The target is an Xcc1710-like domain-containing protein from Pseudomonadota, possibly a single domain of it: MKFTLDADQGVNLIRSYARGEVRIGERVVQSNCIVSADAVITDWSPLRPADLEIEHLEPIFRLEPQVVLLGTGATQLFPARHVRAAFIERGIGLEAMDLGAACRTFNILVQEGRRVAAALFLE

The starting design is a 63-residue minibinder: STPEERVRALMAAGRRRLAREGRSRRVHRAALRPVYNALGLIPLDDEEIGAEVRAFVREVLRN

Structure prediction before any mutation:
């Protein structure tokens, strides 16, 4: 079997995803989470994308990303106006997409050396 | 068409948009967003299409 995922031990890459679960490197995460090249935040409280409020964005902003991927579960959902405004105010790109698209795009951007964070809703 | 063929077509369309409209943050996002959204059907370990998409991202962002 070819070892086809980047196994860079200093960089998080998403190895698989399914409903309710994402594997990041060797770590299985079963709750909504925030992922960057060097961080995985699992004590993130919003249950659904519609529940996002400004206080939920603080852990994301602390990672100082250039772009944030919002993985909204099985289908793409559009983030609320006040959420979009918070990213615009900080000059941070925000891209909403389904979970699978977010996972694949995250790996691509990390591998291209971009400062990306993914906020993943697993359901 | 296959998910890979669709992703390649979207990259080609993104290149045409850059040629037509020039380079700006807005045009870059317009070129990239359809490709990102189409990636959900691509296996995480598909090295061939992954490398093509990485090259496209690099081209759009000029890295």

All structures and all shifts in binding described here come from computation, not from measurement.

What does p.Arg58His do to the starting design, our first reference? It reduces predicted binding. Arg58, in the binder's third helix, lies against the target's Glu112 and forms a salt bridge with it. Histidine keeps the contact and offers a hydrogen bond, but it is shorter and mostly uncharged, so the missing charge pair is the likely cost. The reference keeps its arginine.

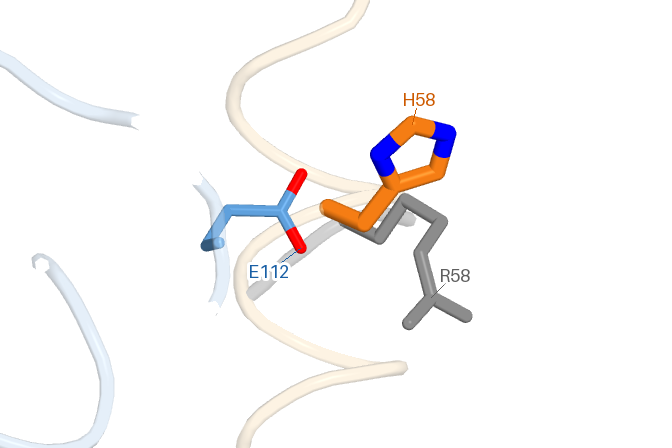
The change p.Arg58His beside the target's Glu112, with the old side chain in gray, the new one in orange and target residues in blue. Each close-up shows one of several predicted models, with close polar atoms joined by dashes; the text follows the consensus of the predictions, so the two can differ.

How does a candidate carrying p.Leu39Tyr + p.Ile42Glu + p.Leu44Trp fare? Predicted binding is greatly reduced. In the reference, Leu39 of the second helix rests on the target's Arg104, Thr105 and Ile108, while Ile42 in the following loop only grazes Arg104. Leu44 nestles among the target's Ile14 to Tyr17, Cys103 and Arg104. The candidate cannot be placed reliably on the target. Two aromatic rings may overfill spaces suited to leucine, but the three changes cannot be judged separately.

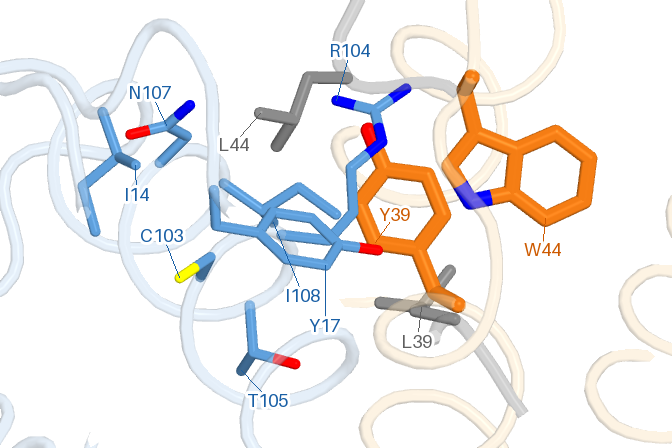
The changes p.Leu44Trp + p.Leu39Tyr laid onto the reference pose, near target residues including Tyr17, Cys103, Arg104 and Ile108.

What about p.Asp45Leu, in the same loop? This is computed to be strongly unfavorable. Asp45 hardly meets the target, whereas leucine settles against the target's Arg104, and the binder's Ile42 gains a backbone hydrogen bond to that arginine. Meanwhile the binder's Leu44 loses its own backbone bond to Arg104 and its contacts with the target's Ile14 and Tyr17. The new contact appears to come at the price of unseating its neighbor.

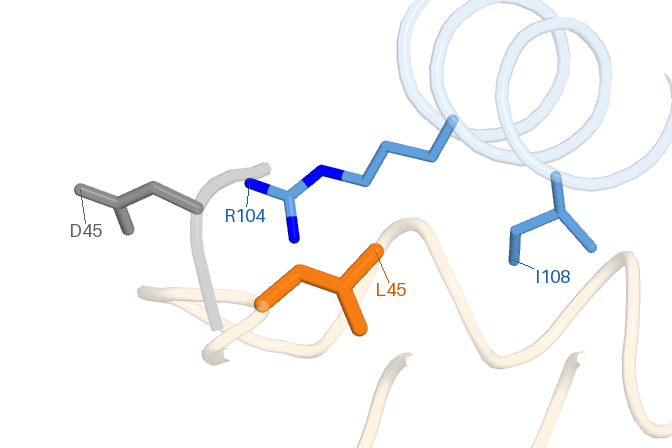
The change p.Asp45Leu near the target's Arg104 and Ile108, with the old binder laid onto the new pose.

Does p.Leu61Val make a difference? Yes, predicted binding is reduced. Leu61, near the end of the third helix, leans on the target's Arg114, and so does valine, so the contacts alone do not explain the result. Valine is shorter and less comfortable in a helix, and either property could contribute.

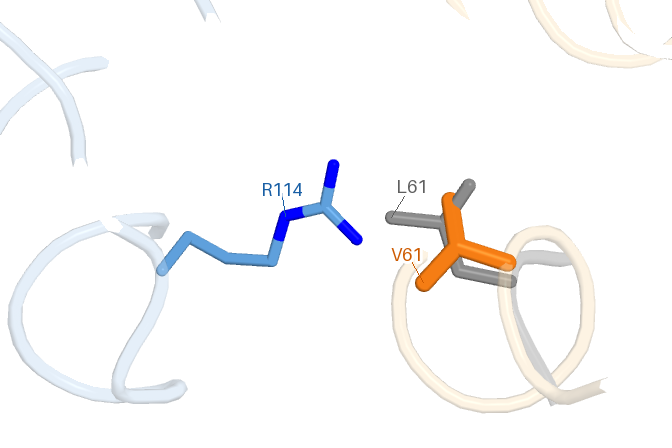
The change p.Leu61Val beside the target's Arg114.

Where does p.Asn37Tyr + p.Leu44Glu + p.Asp45Tyr lead? It leads to much reduced predicted binding. Asn37 in the second helix makes only light contacts, while Tyr37 hydrogen-bonds to the target's Glu95 and lies against Met97. Tyr45 adds contacts with the target's Phe3 and Arg104. Glu44, however, merely brushes the target's Met1 and Arg104, abandoning the site that leucine filled. That loss plausibly outweighs the gains, although it is not tested alone.

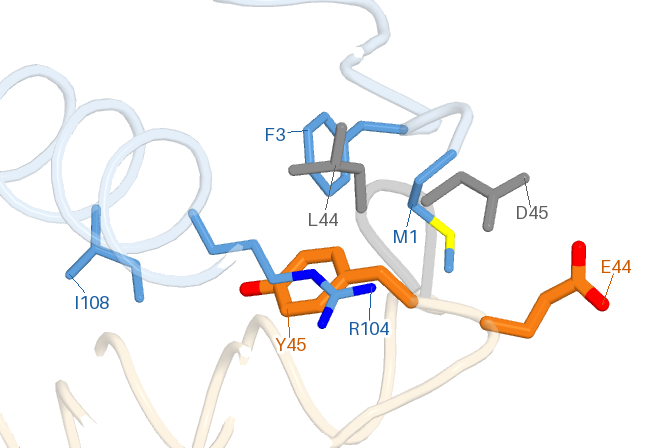
The changes p.Leu44Glu + p.Asp45Tyr near the target's Met1, Phe3, Arg104 and Ile108, with the old binder laid onto the new pose.

What should we expect from p.Glu4Arg + p.Asn37Gln + p.Gly50Ala? Predicted binding is improved, and this candidate becomes the reference. Glutamine, one carbon longer than asparagine, reaches from position 37 to hydrogen-bond with the backbone of the target's Ala96. Ala50 lightly meets the target's Ile108 as well as Arg104, and alanine generally steadies a helix better than glycine. Position 4, in the first helix, has no lasting target contact with either side chain. The binder's Leu44 and Arg54 give up packing against the target's Ile14 and Gln111, respectively. The new hydrogen bond is an attractive explanation, but the credit belongs to the three changes together.

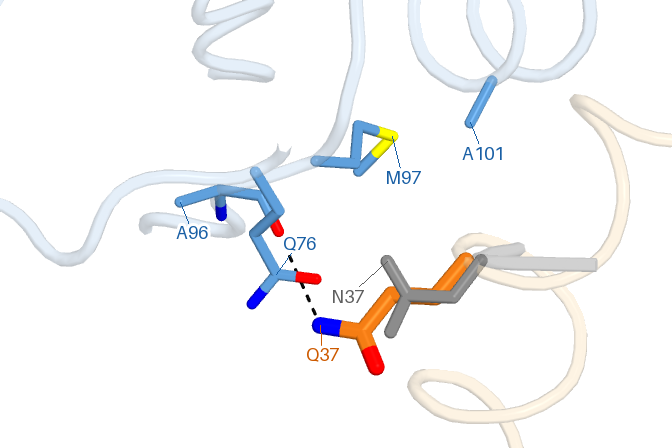
The change p.Asn37Gln among the target's Gln76, Ala96, Met97 and Ala101.

How does the new reference respond to p.Arg54Trp? Its predicted binding is sharply reduced. Arg54, in the third helix, runs along the target's Ile108 and Glu112 and hydrogen-bonds to Gln111. Tryptophan lies against Gln111 and Glu112 but loses the hydrogen bond and the Ile108 contact. The binder's Arg58 also loses its salt bridge to Glu112, and Pro43 its backbone bond to the target's Arg104, suggesting that the bulky ring disturbs the fit beyond its own position.

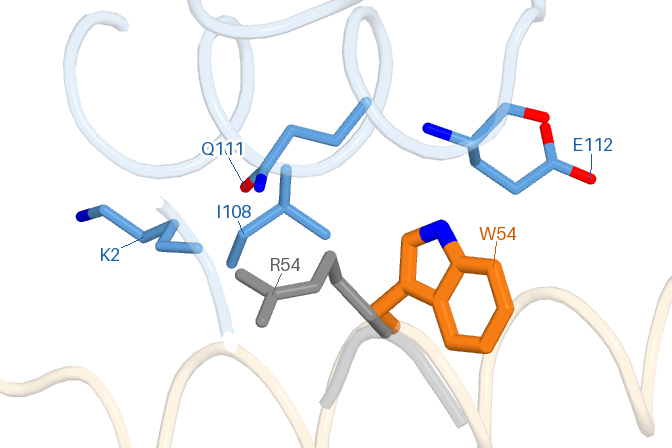
The change p.Arg54Trp near the target's Lys2, Ile108, Gln111 and Glu112.

And p.Val57Glu, one turn further along that helix? It is computed to be highly unfavorable. Val57 sits lightly by the target's Ile108 and Leu109. Glutamate presses against Leu109 and even forms a salt bridge with the target's Arg114, but the binder's Leu61 loses its contact with Arg114, and Arg54 its hydrogen bond to Gln111. The charge pair probably cannot repay those losses and the cost of placing a carboxylate beside hydrophobic side chains.

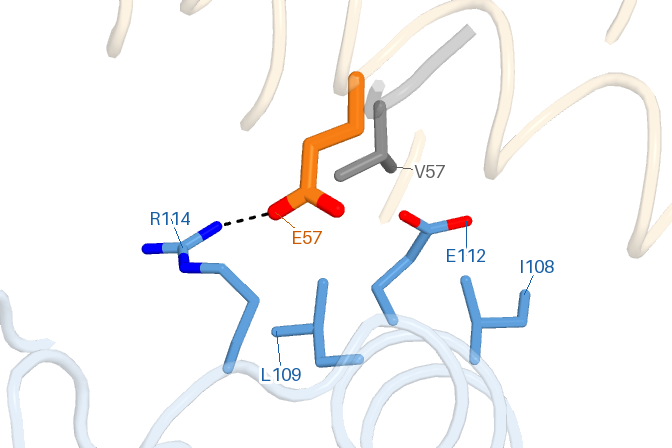
The change p.Val57Glu among the target's Ile108, Leu109, Glu112 and Arg114.

What happens with p.Arg33Tyr + p.Tyr36Val + p.Ile42Tyr? Predicted binding is reduced by a wide margin. In the reference's second helix, Arg33 forms a salt bridge with the target's Glu95, and Tyr36 covers the target's Met97, Thr105 and Leu109. The candidate has no trustworthy pose in which to inspect new contacts. Removing a charge pair while shrinking a broad ring could account for that, though a tyrosine at the lightly engaged position 42 may also matter.

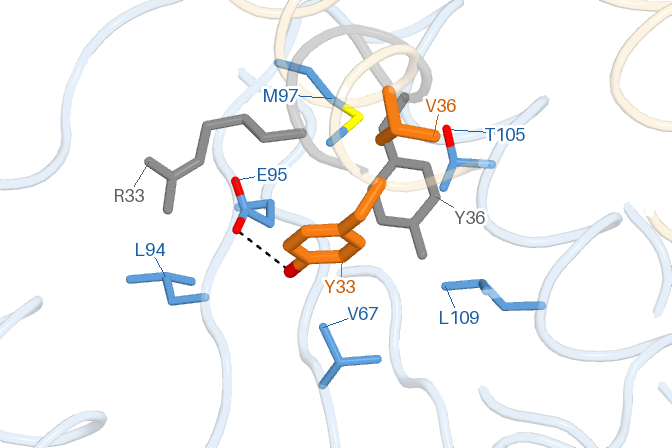
The changes p.Tyr36Val + p.Arg33Tyr near target residues including Glu95, Met97, Thr105 and Leu109.

What is the effect of p.Arg54Phe + p.Arg58Tyr + p.Leu61Gln? The combination is computed to be very unfavorable. It replaces three third-helix residues that engage the target's Ile108, Gln111, Glu112 and Arg114, and the candidate's placement becomes uncertain. Neither aromatic ring can form a salt bridge with Glu112, and glutamine is more polar than leucine. This agrees with the earlier single changes at these positions, without showing which loss weighs most.

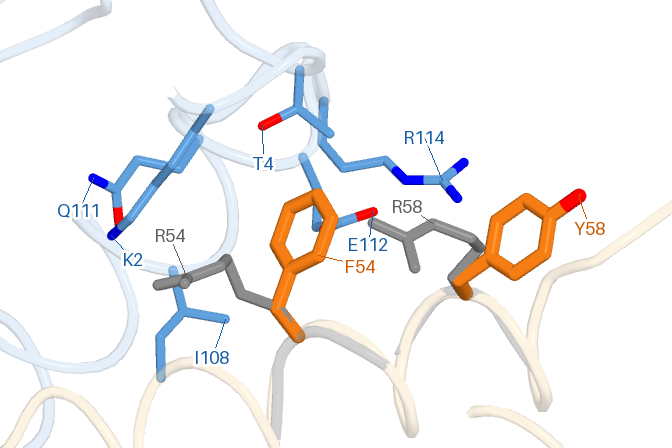
The changes p.Arg54Phe + p.Arg58Tyr laid onto the reference pose, near target residues including Ile108, Gln111, Glu112 and Arg114.

Does p.Glu47Asp shift anything? Predicted binding is essentially unchanged, and the reference stays. Neither acid holds a steady target contact from this spot early in the third helix. The binder's Leu44 loses its backbone hydrogen bond to the target's Arg104, while Leu39 and Ile42 each gain one, so that arginine seems able to trade backbone partners at little cost.

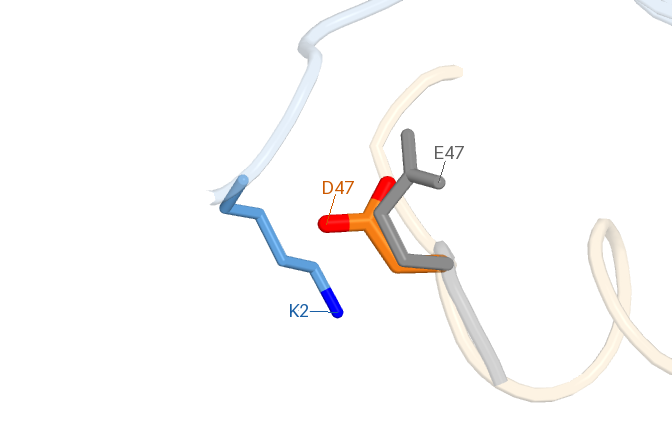
The change p.Glu47Asp with the target's Lys2.

What if that change comes with two others, as p.Asp46Asn + p.Glu47Asp + p.Arg54Gly? Predicted binding again stays about level, and the candidate is not adopted. Gly54 gives up the hydrogen bond to the target's Gln111 and only skims Ile108 and Glu112. Asn46 in the loop gains a backbone hydrogen bond to the target's Arg104, the binder's Ala50 closes onto Ile108, and Asp47 stays clear. These gains may compensate. Since Arg54 is dispensable in this company, the earlier tryptophan probably cost more through its bulk than through the missing arginine.

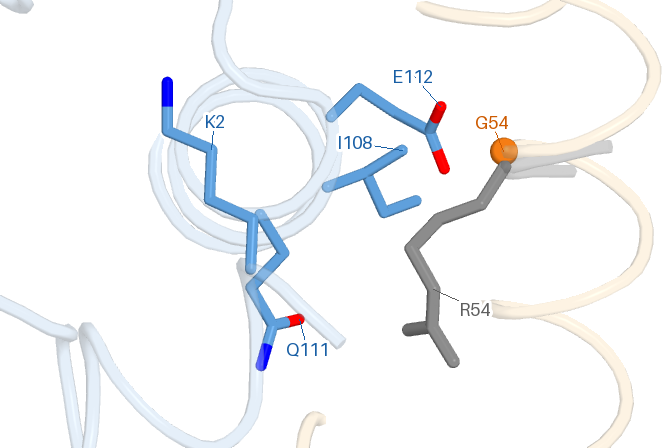
The change p.Arg54Gly near the target's Lys2, Ile108, Gln111 and Glu112.

How does p.Tyr36Met + p.Gly40Ser + p.Pro43Trp compare with the reference? Its predicted binding is severely reduced. In the reference, Gly40 of the second helix lies close to the target's Tyr17, Asp98, Gly100 and Ala101, and Pro43 in the loop offers a backbone hydrogen bond to Arg104. No dependable pose emerges for the candidate. Methionine lacks tyrosine's flat ring, serine may crowd a close approach, and tryptophan removes proline's constraint on the loop. Any of these could be responsible.

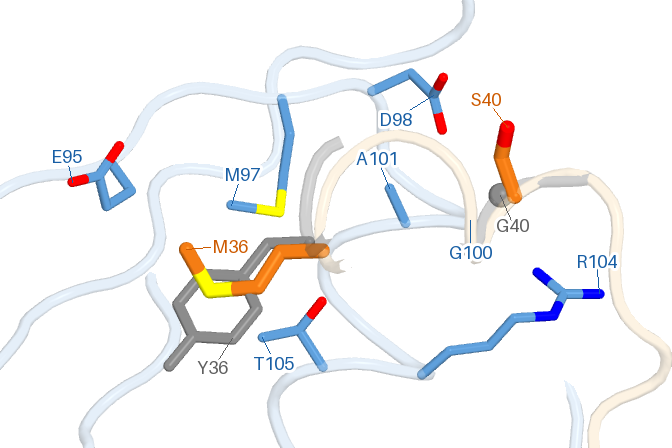
The changes p.Tyr36Met + p.Gly40Ser near target residues including Met97, Asp98, Gly100, Ala101 and Thr105.

What comes of p.Leu39Asp on its own? It is computed to be deeply unfavorable. Leucine here lies against the target's Arg104, Thr105 and Ile108, and with aspartate the binder no longer has a well-defined place on the target. An acid next to an arginine may look appealing, but this site appears to need nonpolar contact with the arginine's carbon chain and the residues beside it.

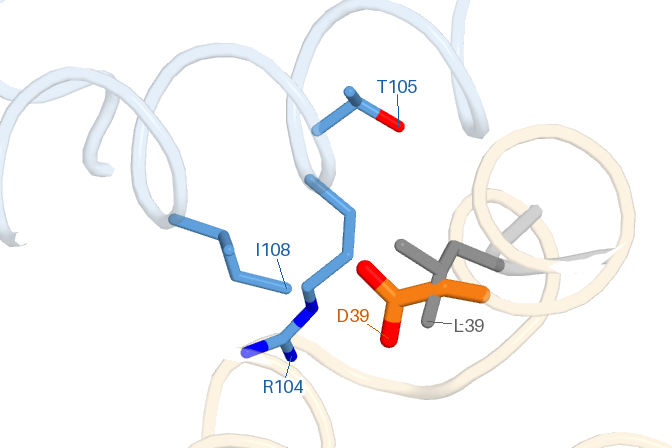
The change p.Leu39Asp laid onto the reference pose, beside the target's Arg104, Thr105 and Ile108.

Does p.Glu47Ser alter the picture? Predicted binding is practically unchanged, so the reference keeps its glutamate. Serine makes only a faint contact with the target's Arg104, where glutamate had no steady partner. With both a shorter acid and a neutral side chain tolerated, position 47 seems to contribute little.

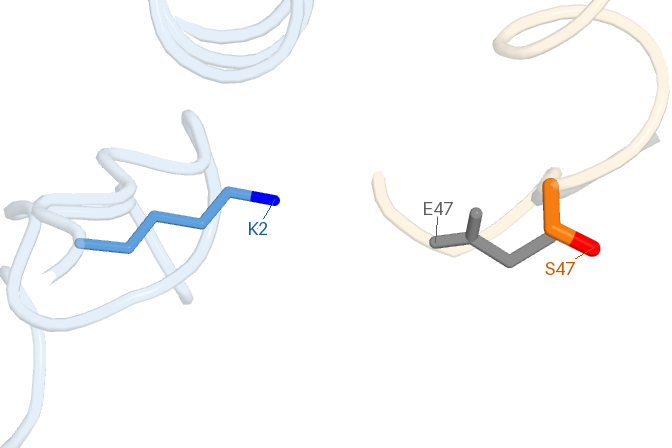
The change p.Glu47Ser with the target's Lys2.

What follows from p.Tyr36Gln + p.Gln37Ser + p.Arg54Glu? Predicted binding is heavily reduced. The candidate gives up the ring covering the target's Met97, Thr105 and Leu109, shortens the side chain that reached Ala96, and puts an acid where arginine lay against the target's Glu112. Its pose is too uncertain to read. Every candidate lacking Tyr36 has fared badly, but each carries other changes, so the tyrosine's importance remains an inference.

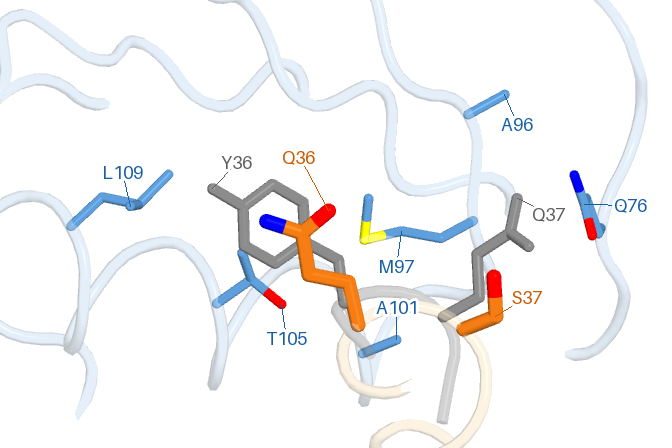
The changes p.Tyr36Gln + p.Gln37Ser near target residues including Ala96, Met97, Thr105 and Leu109.

What does p.Leu41Asp do? It improves predicted binding, and the candidate takes over as the reference. Position 41, at the end of the second helix, has no lasting contact with the target as either leucine or aspartate, so contacts do not explain the gain. An effect on the binder's own shape or charge is possible. The same swap was very costly at position 39, which faces the target.

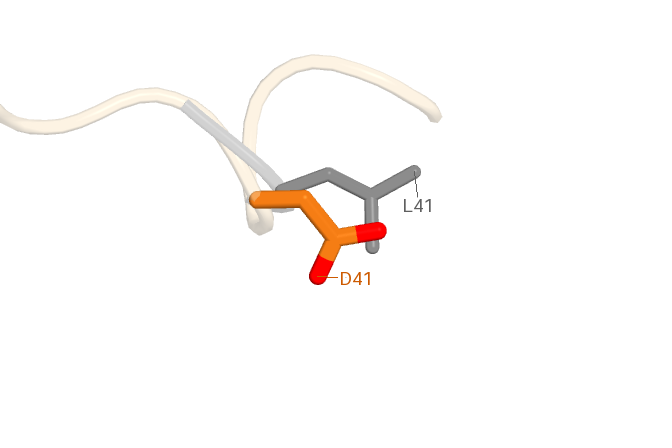
The change p.Leu41Asp, with no target residue near enough to be drawn.

And what of p.Leu61Arg? This change is computed to be unfavorable, and the reference keeps Leu61. Arginine still lies against the target's Arg114, as leucine did, but it brings two positive charges close together. Repulsion is the likely penalty. Taken with the valine result, this suggests a preference for an uncharged side chain with leucine's reach.

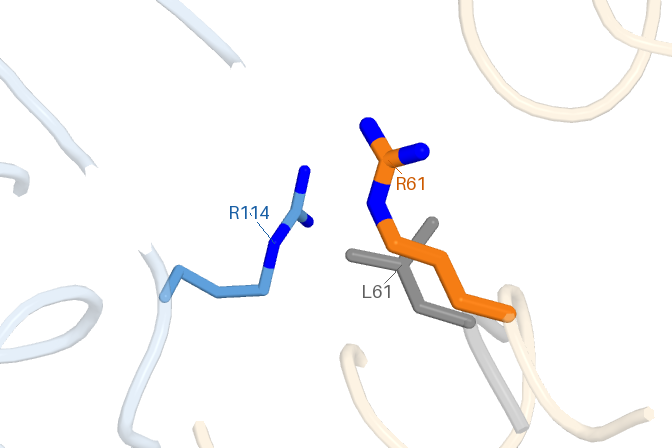
The change p.Leu61Arg beside the target's Arg114.

The best design overall carries p.Glu4Arg + p.Asn37Gln + p.Leu41Asp + p.Gly50Ala. Its predicted binding is greatly improved over the start, and its interface is modelled with confidence. Its sequence is: STPRERVRALMAAGRRRLAREGRSRRVHRAALRPVYQALGDIPLDDEEIAAEVRAFVREVLRN

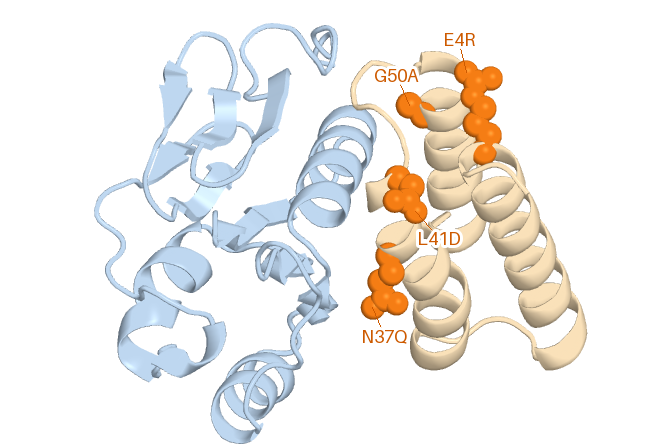
The whole final complex, with the target in pale blue, the binder in pale orange and the side chains that differ from the start as orange spheres.

What, then, does this target want from a binder? The predictions favor nonpolar cover for the target's helix around Arg104 to Leu109, supplied by the binder's Tyr36, Leu39, Val53 and Val57. They favor a loop that seats Leu44 among the target's Ser16, Tyr17, Cys103 and Arg104, and that offers backbone hydrogen bonds to Arg104. Around this core, the final model pairs the binder's Arg29 and Arg33 with the target's Glu95, and Arg58 with Glu112. The binder's Gln37 hydrogen-bonds to the target's Gln76 and the backbone of Ala96, and Leu61 rests against Arg114. Of these positions, 39, 57, 58 and 61 have the direct support of single changes, while the rest are inferred from combined changes or the modelled structure.

The predictions argue against acids at binder positions 39 and 57, a bulky ring at 54, leucine in place of Asp45, and a shorter or positively charged side chain at 61. They leave freedom at 47 and favor aspartate over leucine at 41, away from the target. Throughout, they favor a new contact only when the main existing ones survive it.